Engineer: The target is a RanBP2-type domain-containing protein from Gammaproteobacteria, possibly just one domain of it, and the binder is a nanobody.

Target: MKLIYSNENQFLVNNAKNILENHNIEVTLKNEFASGAAGVLAPIDTWVELWIINDIDEEKAETILAQALKQQGEHDWFCQQCQEQNDASFDSCWQCQTEKAS

Starting nanobody: EVQLLESGGGLVQAGDSLRLSCAASGRTFIIYAMGWFRQAPGKEREFVAAISTFGGSTYYADSVKGRFTISRDNAKNTVYLQMNSLKPEDTAIYYCAAQNILKPKKPFAEGAIDYWGQGTQVTVSS

Modelled complex:
């Protein structure tokens, strides 16, 4: 199994899952019910992750997802901290590293 | 699985221009945002410029804004850095970098780069 897609927005991860399944690629989710702890003591990756079951599907899955992202269009976002414009694929500001608002 | 090969470095005088190229081979080029980093002697590697997968957005370090232009040609699997009005402080080894957009964490953080080129030397004499 290989990690193929991850995002802080679970909606996007589930959409990617549906896209790959529609192309007959076997996939599974990890961390889909992760929740934050009250004490933030260790760095924990809580993002939902999309994994392909068969490693041979990696290049096909990458191509399918890249084409889907292009067709959906990109919506740039502006950092609330420094007001820099950021590509839709960025999960944090390229300038000041402030995380994208949910 | 992706190999990056820089070219176009050299020795130039202050005020000159130079164009770096980075040829990518291997897997799907369009899933990688591309960028350039540089490392001067005795310093940490620093971000220079980056370009989104589809070429719509470009990003520059403050020290190079207005002088450097990044571009990419997805048909040729190549990214370019046009460097104008070069200064001695631009002297460094320039590295091509690729970051997978399907698994982004911090954009263009050195630890988040998936593939590095071997580097090309740029030397700007006063």
């Amino acid at each position: 199994m290989k990690l193929i897609y991850s995002n802080e927005n679970q909606f996007l991860v589930n959409n990617a899952k549906n896209i790959l399944e529609n192309h007959n690629i076997e996939v599974t989710l990890k961390n889909e019910f992760a929740s934050g702890a009250a004490g933030v003591l260790a760095p924990i990756d809580t993002w939902v992750e999309l994994w392909i079951i068969n490693d041979i599907d990696e290049e096909k899955a990458e191509t399918i997802l890249a084409q889907a992202l292009k067709q959906q269009g990109e919506h740039d976002w502006f950092c609330q901290q420094c007001q820099e414009q950021n590509d839709a694929s960025f999960d944090s500001c390229w300038q000041c590293q402030t995380e994208k608002a949910s | 699985e992706v190999q990056l090969l820089e070219s176009g470095g050299g020795l130039v005088q202050a005020g000159d221009s130079l164009r770096l190229s980075c040829a990518a081979s291997g897997r799907t080029f369009i899933i990688y945002a591309m960028g350039w980093f540089r490392q001067a002697p005795g310093k940490e590697r620093e971000f220079v410029a980056a370009i989104s997968t589809f070429g719509g957005s470009t990003y520059y370090a403050d020290s190079v804004k207005g002088r450097f232009t990044i571009s990419r040609d997805n048909a040729k699997n190549t990214v370019y850095l046009q460097m104008n009005s070069l200064k001695p402080e631009d002297t460094a080894i320039y590295y091509c970098a690729a970051q997978n957009i399907l698994k982004p964490k911090k954009p263009f953080a050195e630890g988040a780069i998936d593939y590095w080129g071997q580097g090309t030397q740029v030397t700007v004499s006063s």

What is the site like?

Analyst: It spans the target's first strand, a helix around Glu62, and a stretch including Asp87, Phe90 and Trp94. Numbering is sequential along each chain, without an antibody scheme. All structures and outcomes here come from computation, and none reflects a measured affinity.

Engineer: Take Ala33Ser+Thr53Ala+Lys103Ile+Phe108Gly. In the binder's CDR3, Lys103 lies against target Leu3 and Ile4, and Phe108 against target Phe90. The other two have no steady contact.

Analyst: It is a predicted gain, and this variant becomes the parent sequence. The pose shifts: Ser33 meets target Phe90, and Gly108's backbone hydrogen-bonds to target Glu99. Ile103 keeps lysine's hydrophobic neighbours and plausibly suits them better, though no edit can take sole credit.

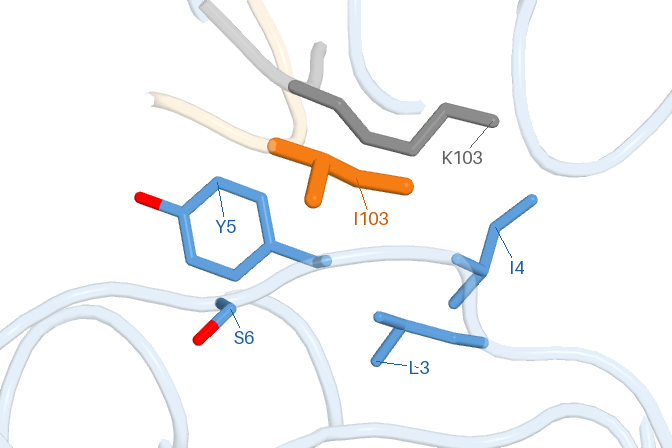
Lys103Ile beside target Leu3 and Ile4, with the old side chain gray, the new one orange and target residues blue. Dashes in these pictures mark polar contacts in a single prediction; the description keeps to bonds found in a majority of the models.

Engineer: What about Ile31Trp+Gly35Thr+Gln99Leu+Pro107Ser? Ile31 in CDR1 touches target Glu62, Gly35 grazes target Trp94, Gln99 rests on it, and Pro107 meets target Trp47.

Analyst: A large predicted loss follows. The variant cannot be placed reliably, so contacts offer no explanation.

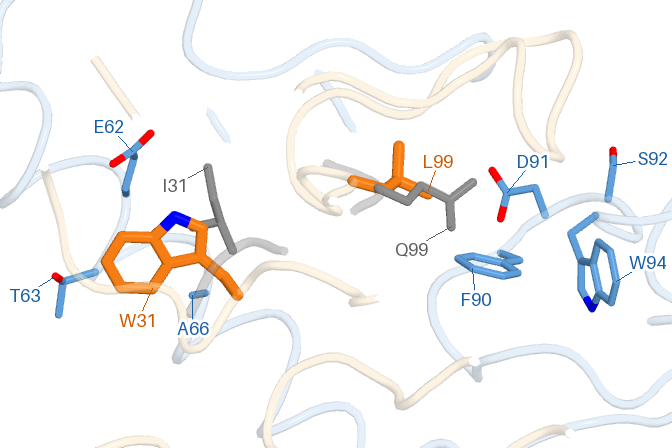
Gln99Leu and Ile31Trp, with target residues including Glu62 and Trp94.

Engineer: And Pro107Ile+Gly108Phe, replacing the proline on target Trp47 and the glycine bonded to target Glu99?

Analyst: The predicted loss is large, again without a dependable structure. Proline and glycine have unusual backbone preferences, so replacing both may disturb CDR3's shape.

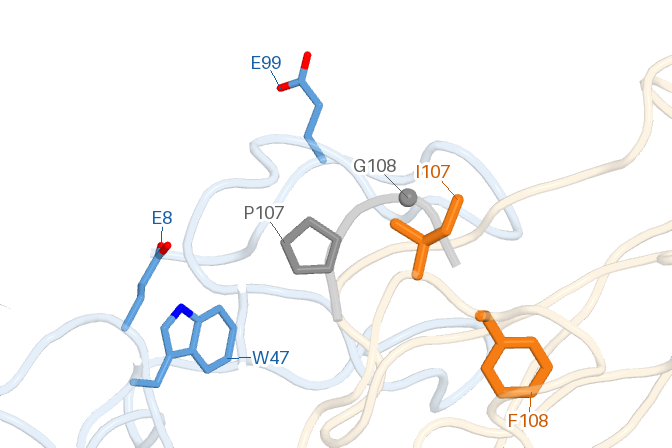
Pro107Ile and Gly108Phe, with target Glu8, Trp47 and Glu99.

Engineer: In CDR2, Phe54 contacts target Ala66 and Lys70, while Gly55 has no steady partner. How does Phe54Leu+Gly55Thr fare?

Analyst: It brings a predicted gain and joins the parent sequence. Leu54 nestles among target Leu69, Lys70 and Ser89. Thr55 hydrogen-bonds to target Asp87, as do binder Ser52 and Tyr59, although Ser57 stops doing so. Leucine's fit and the hydroxyls around that carboxylate may both help.

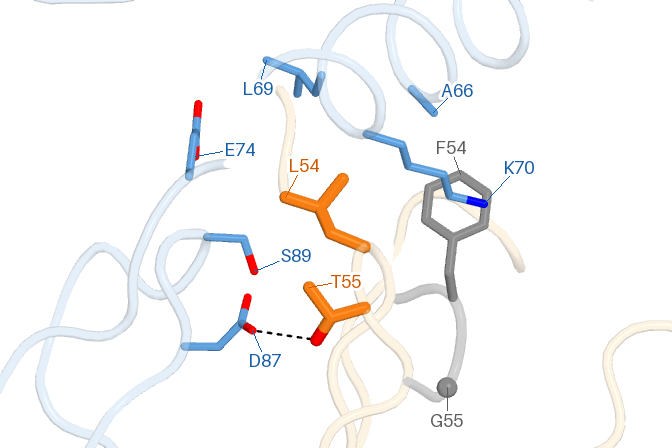
Phe54Leu and Gly55Thr near target Leu69, Lys70 and Asp87, with the old binder overlaid on the new pose.

Engineer: Ala97Pro+Ala109Pro? Ala97 just brushes target Trp94, and Ala109 has no lasting contact.

Analyst: The prediction is essentially unchanged, so the parent sequence stays. Pro97 rests on target Trp94 and Pro109 grazes target Gln97, while other CDR3 contacts come and go, perhaps cancelling out.

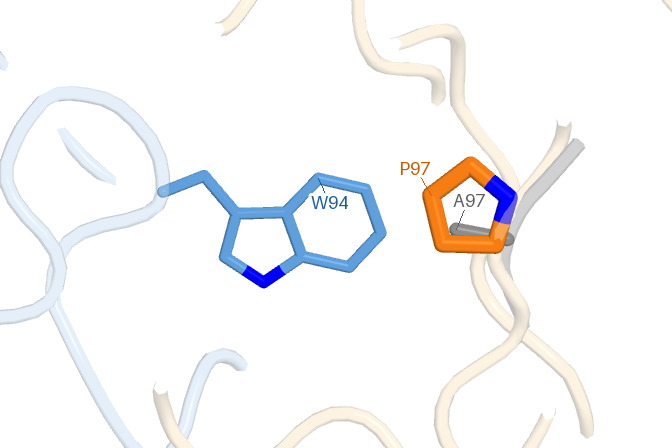
Ala97Pro beside target Trp94.

Engineer: Consider Gly35Lys+Pro104Val. Gly35 skims target Trp94, and Pro104 lies against target Ser6, Trp47 and Asp91.

Analyst: Neither a predicted gain nor a loss emerges, and the edits are dropped. Valine has the backbone NH that proline lacks, and it hydrogen-bonds with target Ser6. Lys35 reaches target Phe90, but binder Phe37 and Ala50 leave target Trp94, possibly offsetting any benefit.

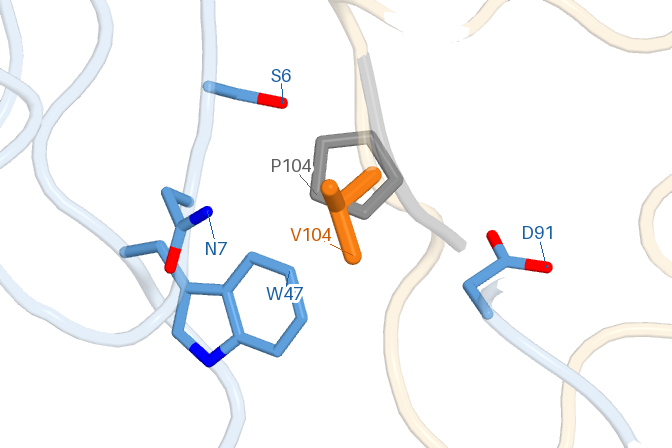
Pro104Val, with target Ser6, Asn7, Trp47 and Asp91.

Engineer: What of Ile31Leu+Ser52Asp? Ile31 touches target Glu62, and Ser52 hydrogen-bonds to target Asp87.

Analyst: That gives a large predicted loss, with the binder's placement uncertain. Putting one aspartate beside another could cause repulsion, but Leu31 cannot be ruled out.

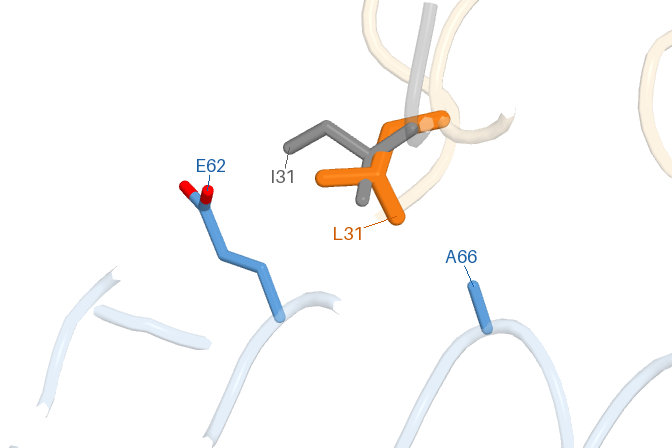
Ile31Leu near target Glu62 and Ala66.

Engineer: Ser52Tyr+Gly108Glu changes that same serine, plus the glycine bonded to target Glu99.

Analyst: Here too the predicted loss is large. The binder shifts, Tyr52 finds no steady partner, and Glu108 lies against target Ile44. Framework Phe37 and Phe47 both come off target Trp94. Either position may have little room for a bigger side chain.

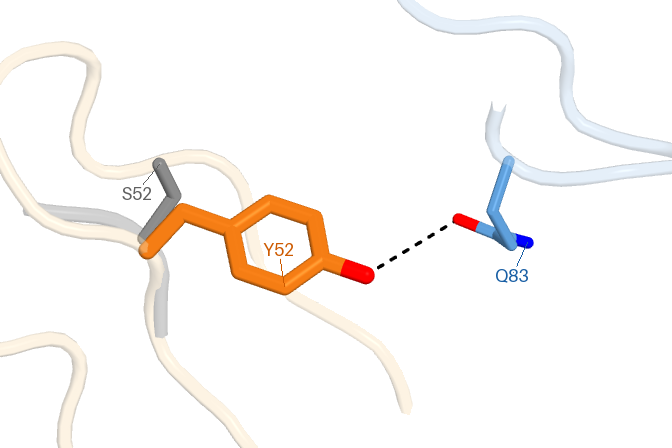
Ser52Tyr with target Gln83, the old binder overlaid on the new pose.

Engineer: Leu54Gly+Ile101Val? Leu54 contacts target Leu69, Lys70 and Ser89, and Ile101 also touches that serine.

Analyst: The result is a predicted loss. Val101 keeps its contact, whereas Gly54 only brushes target Lys70. The missing leucine side chain is the likelier cause.

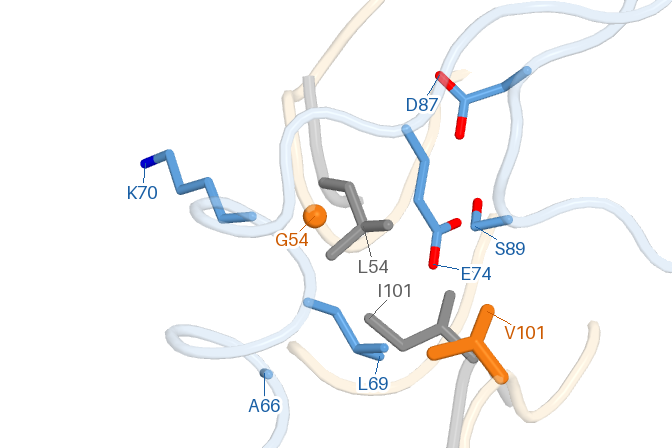
Leu54Gly and Ile101Val, with target residues including Leu69, Lys70 and Ser89.

Engineer: How about Gln99Lys+Pro104Lys? Gln99 hydrogen-bonds to target Trp94 and rests on it, and Pro104 meets target Ser6, Trp47 and Asp91.

Analyst: This variant shows a predicted gain and becomes the parent sequence. Lys99 stays on target Trp94 and forms a salt bridge with target Asp91. Lys104 pairs with target Glu8 and makes backbone hydrogen bonds with target Ser6, despite sitting near target Lys100. Binder Ile101 and Leu102 also reach target Leu69, while Thr55 loses its hydrogen bond. Since Val104 bonds to the same serine without a net gain, the charge pairing may be what helps.

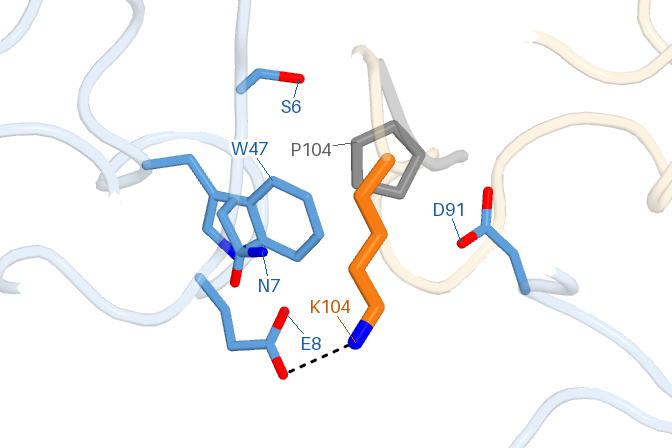
Pro104Lys, with target Ser6, Asn7, Glu8, Trp47 and Asp91.

Engineer: Ser33Ala+Lys104Pro restores starting residues. Ser33 now hydrogen-bonds to target Ser89, and Lys104 engages target Ser6 and Glu8.

Analyst: Reverting them is a predicted loss. Ala33 touches target Phe90 and Trp94, and Pro104 regains its old neighbours. Their hydrogen bonds and the salt bridge are gone, however, and the new packing apparently cannot compensate.

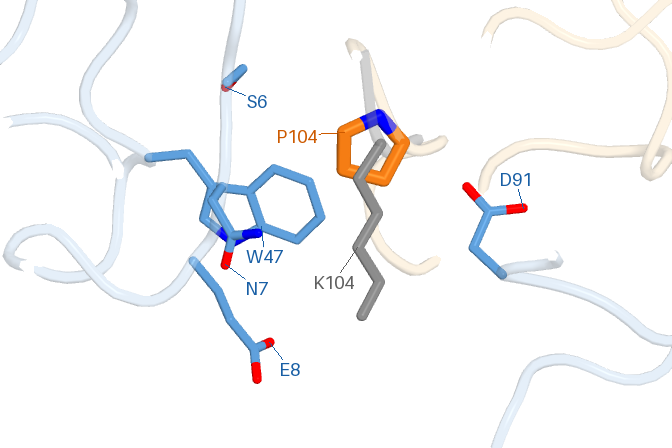
Lys104Pro, with target residues including Ser6, Glu8 and Trp47.

Engineer: And Ser52Glu+Lys106Asn? Ser52 bonds to target Asp87. Lys106 bonds to the backbone of target Ile44 and lies along target Trp47.

Analyst: A large predicted loss results. Asn106 bonds to target Asp45's backbone instead, and Glu52 puts negative charge next to target Asp87. Repulsion is plausible, but tyrosine at 52 also accompanies a large loss, so forfeiting a small hydrogen-bond donor may be the common problem.

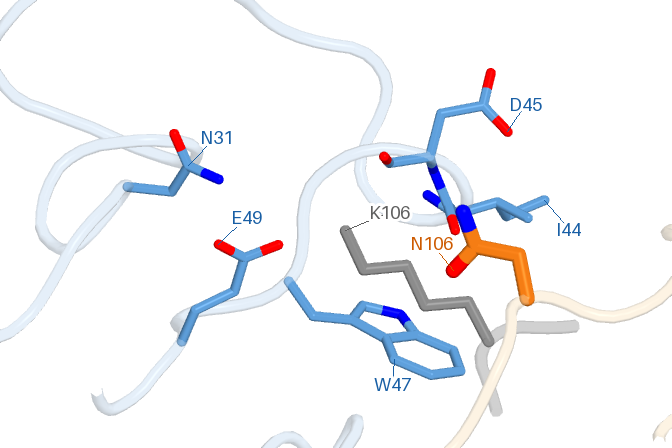
Lys106Asn, with target residues including Ile44, Asp45 and Trp47.

Engineer: In Thr28Asp+Ala50Ser, the threonine starts out hydrogen-bonded to target Glu62, and the alanine against target Phe90 and Trp94.

Analyst: The pair carries a large predicted loss. Asp28 loses that bond and only grazes target Glu59, while Ser50 keeps target Trp94 but leaves Phe90. An acid probably suits this acidic helix poorly, and a hydroxyl may be unwelcome among the aromatic rings.

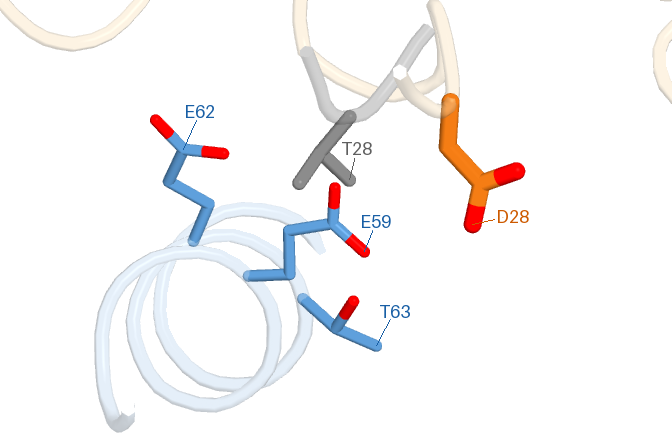
Thr28Asp near target Glu59, Glu62 and Thr63.

Engineer: Leu54Ala+Ile103Met? Leu54 sits against target Leu69 and Ser89, and Ile103 against target Leu3 and Ile4.

Analyst: It comes out as a predicted loss. Met103 keeps the same partners, but Ala54 merely skims target Lys70. As with glycine, position 54 seems too small to reach target Leu69, though methionine could contribute.

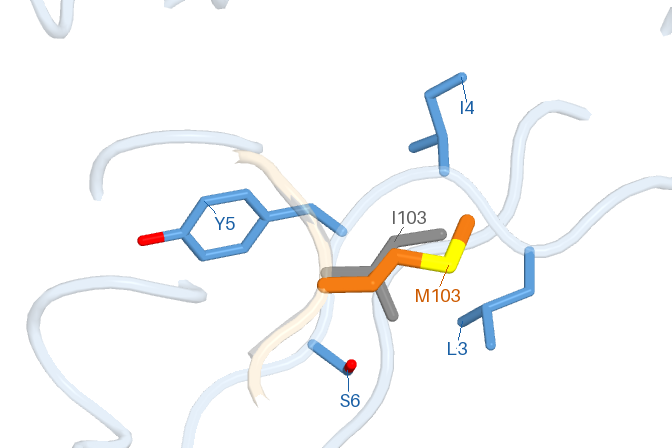
Ile103Met beside target Leu3, Ile4, Tyr5 and Ser6.

Engineer: What about Tyr59Leu+Lys105Ile+Lys106Gln+Ala109His? Tyr59 hydrogen-bonds to target Asp76 and Asp87 and also touches target Gln85, Asn86 and Phe90. Lys105 contacts target Asp91, Lys106 target Ile44 and Trp47, and Ala109 brushes target Glu99.

Analyst: Together they give a large predicted loss. Leu59 retains only target Gln85, and Gln106 only target Trp47. Ile105 keeps a backbone bond to target Asp91, and His109 has no steady contact. Losing tyrosine's ring and hydroxyl likely matters, as may removing positive charge near an acidic surface.

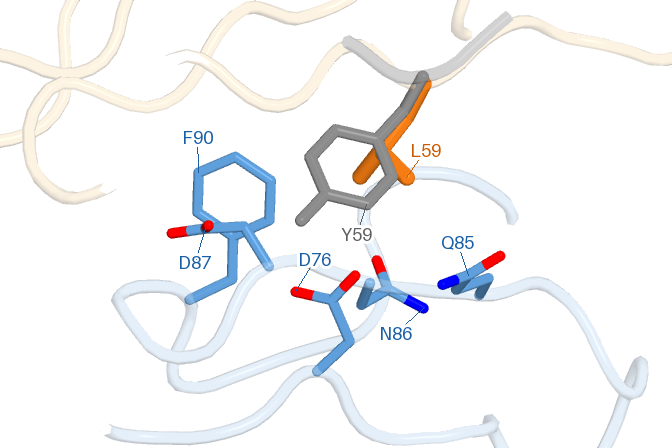
Tyr59Leu, with target Asp76, Gln85, Asn86, Asp87 and Phe90.

Engineer: Gly35Asn+Gly108Ser replaces the glycine grazing target Trp94 and the one bonded to target Glu99.

Analyst: The prediction is a loss. Neither new residue finds a steady partner, and binder Phe37 and Ala50 come away from target Trp94. They do so with Lys35 too, hinting that a side chain there disrupts this packing. That variant breaks even, though, so Ser108 may be the costlier edit.

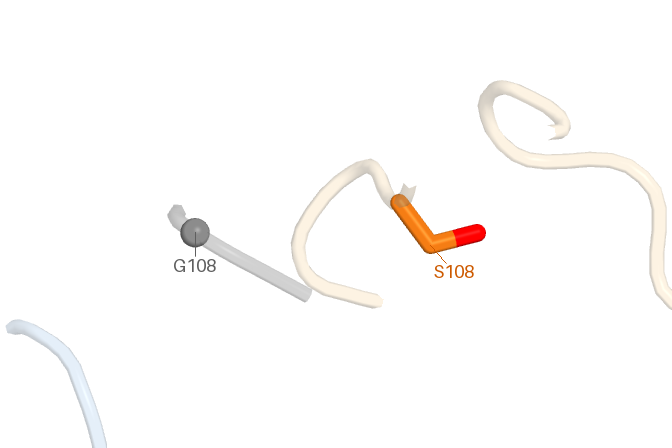
Gly108Ser, with the old binder overlaid on the new pose and no target residue close enough to draw.

Engineer: Leu54Phe+Lys104Pro? The leucine contacts target Leu69 and Ser89, and the lysine target Ser6, Asn7, Glu8 and Trp47.

Analyst: This is a predicted loss. Phe54 keeps leucine's partners and adds target Glu74, while Pro104 gives up the salt bridge and backbone bonds. That points toward the proline, without isolating it.

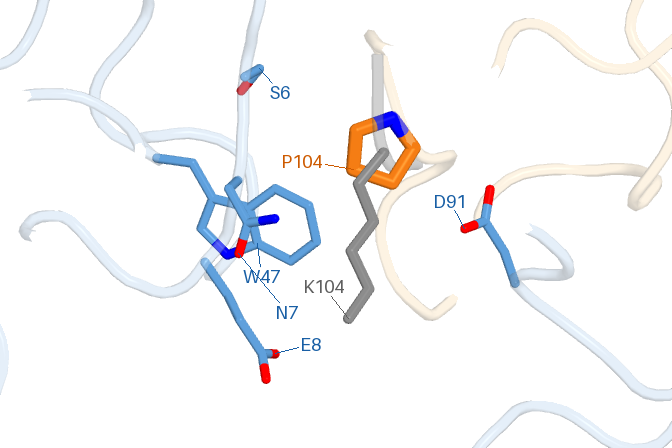
Lys104Pro, with target Ser6, Asn7, Glu8, Trp47 and Asp91.

Engineer: And Ser33Ala+Ala53Val+Lys99Gln+Lys104Pro? Ser33 bonds to target Ser89, Ala53 skims target Lys70, and the lysines pair with target Asp91 and Glu8.

Analyst: Those edits amount to a predicted loss. Gln99 still hydrogen-bonds to target Asp91, Ala33 meets target Phe90 and Trp94, and Val53 has no steady contact. Both salt bridges disappear, along with Lys104's backbone bonds, which probably explains the decline.

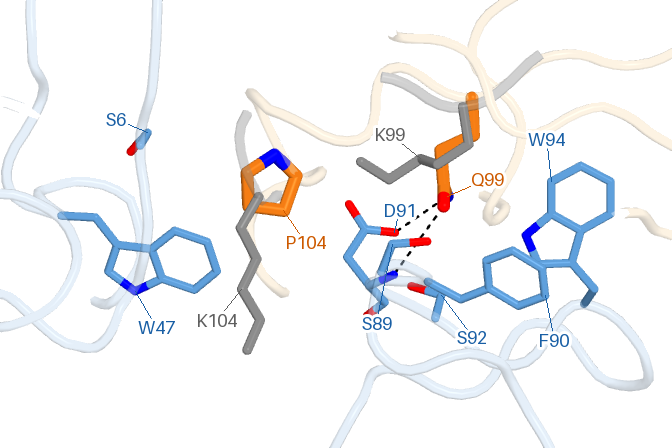
Lys104Pro and Lys99Gln, with target residues including Ser6, Trp47, Asp91 and Trp94.

Engineer: Which design stands best overall?

Analyst: The parent sequence carrying Ala33Ser+Thr53Ala+Phe54Leu+Gly55Thr+Gln99Lys+Lys103Ile+Pro104Lys+Phe108Gly. It represents a large predicted gain over the start, with a confidently modelled interface.

Final nanobody: EVQLLESGGGLVQAGDSLRLSCAASGRTFIIYSMGWFRQAPGKEREFVAAISALTGSTYYADSVKGRFTISRDNAKNTVYLQMNSLKPEDTAIYYCAAKNILIKKKPGAEGAIDYWGQGTQVTVSS

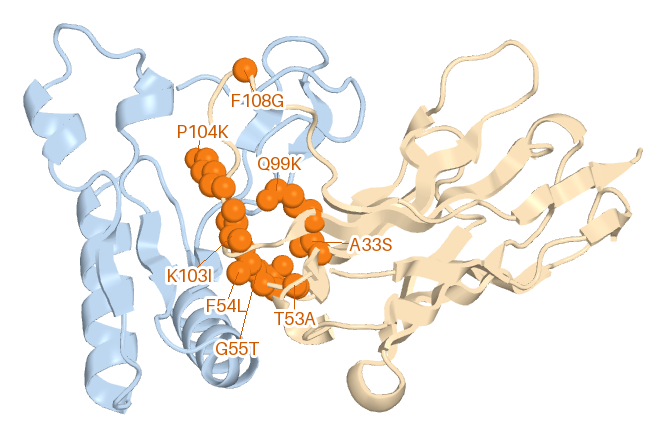
The whole final complex, with the target pale blue, the binder pale orange and side chains that differ from the start as orange spheres.

Engineer: So what does this target want from a binder?

Analyst: The predictions favor positive charges and hydrogen-bond donors facing its acids. Binder Lys99 and Lys104 pair with target Asp91 and Glu8, Ser52 and Tyr59 bond to target Asp87, and Arg27 and Thr28 engage target Glu62. Binder Ser33 adds a bond to target Ser89.

They also favor hydrophobic side chains in between: binder Ile103 on target Leu3 and Ile4, Leu54 and Leu102 on target Leu69, and Phe37, Phe47 and Ala50 around target Trp94.

They disfavor acids at binder positions 28 and 52, bulk at 52, tiny residues at 54, proline at 104, and replacing Tyr59 or Gly108. Because every variant combines edits, each of these preferences remains an inference.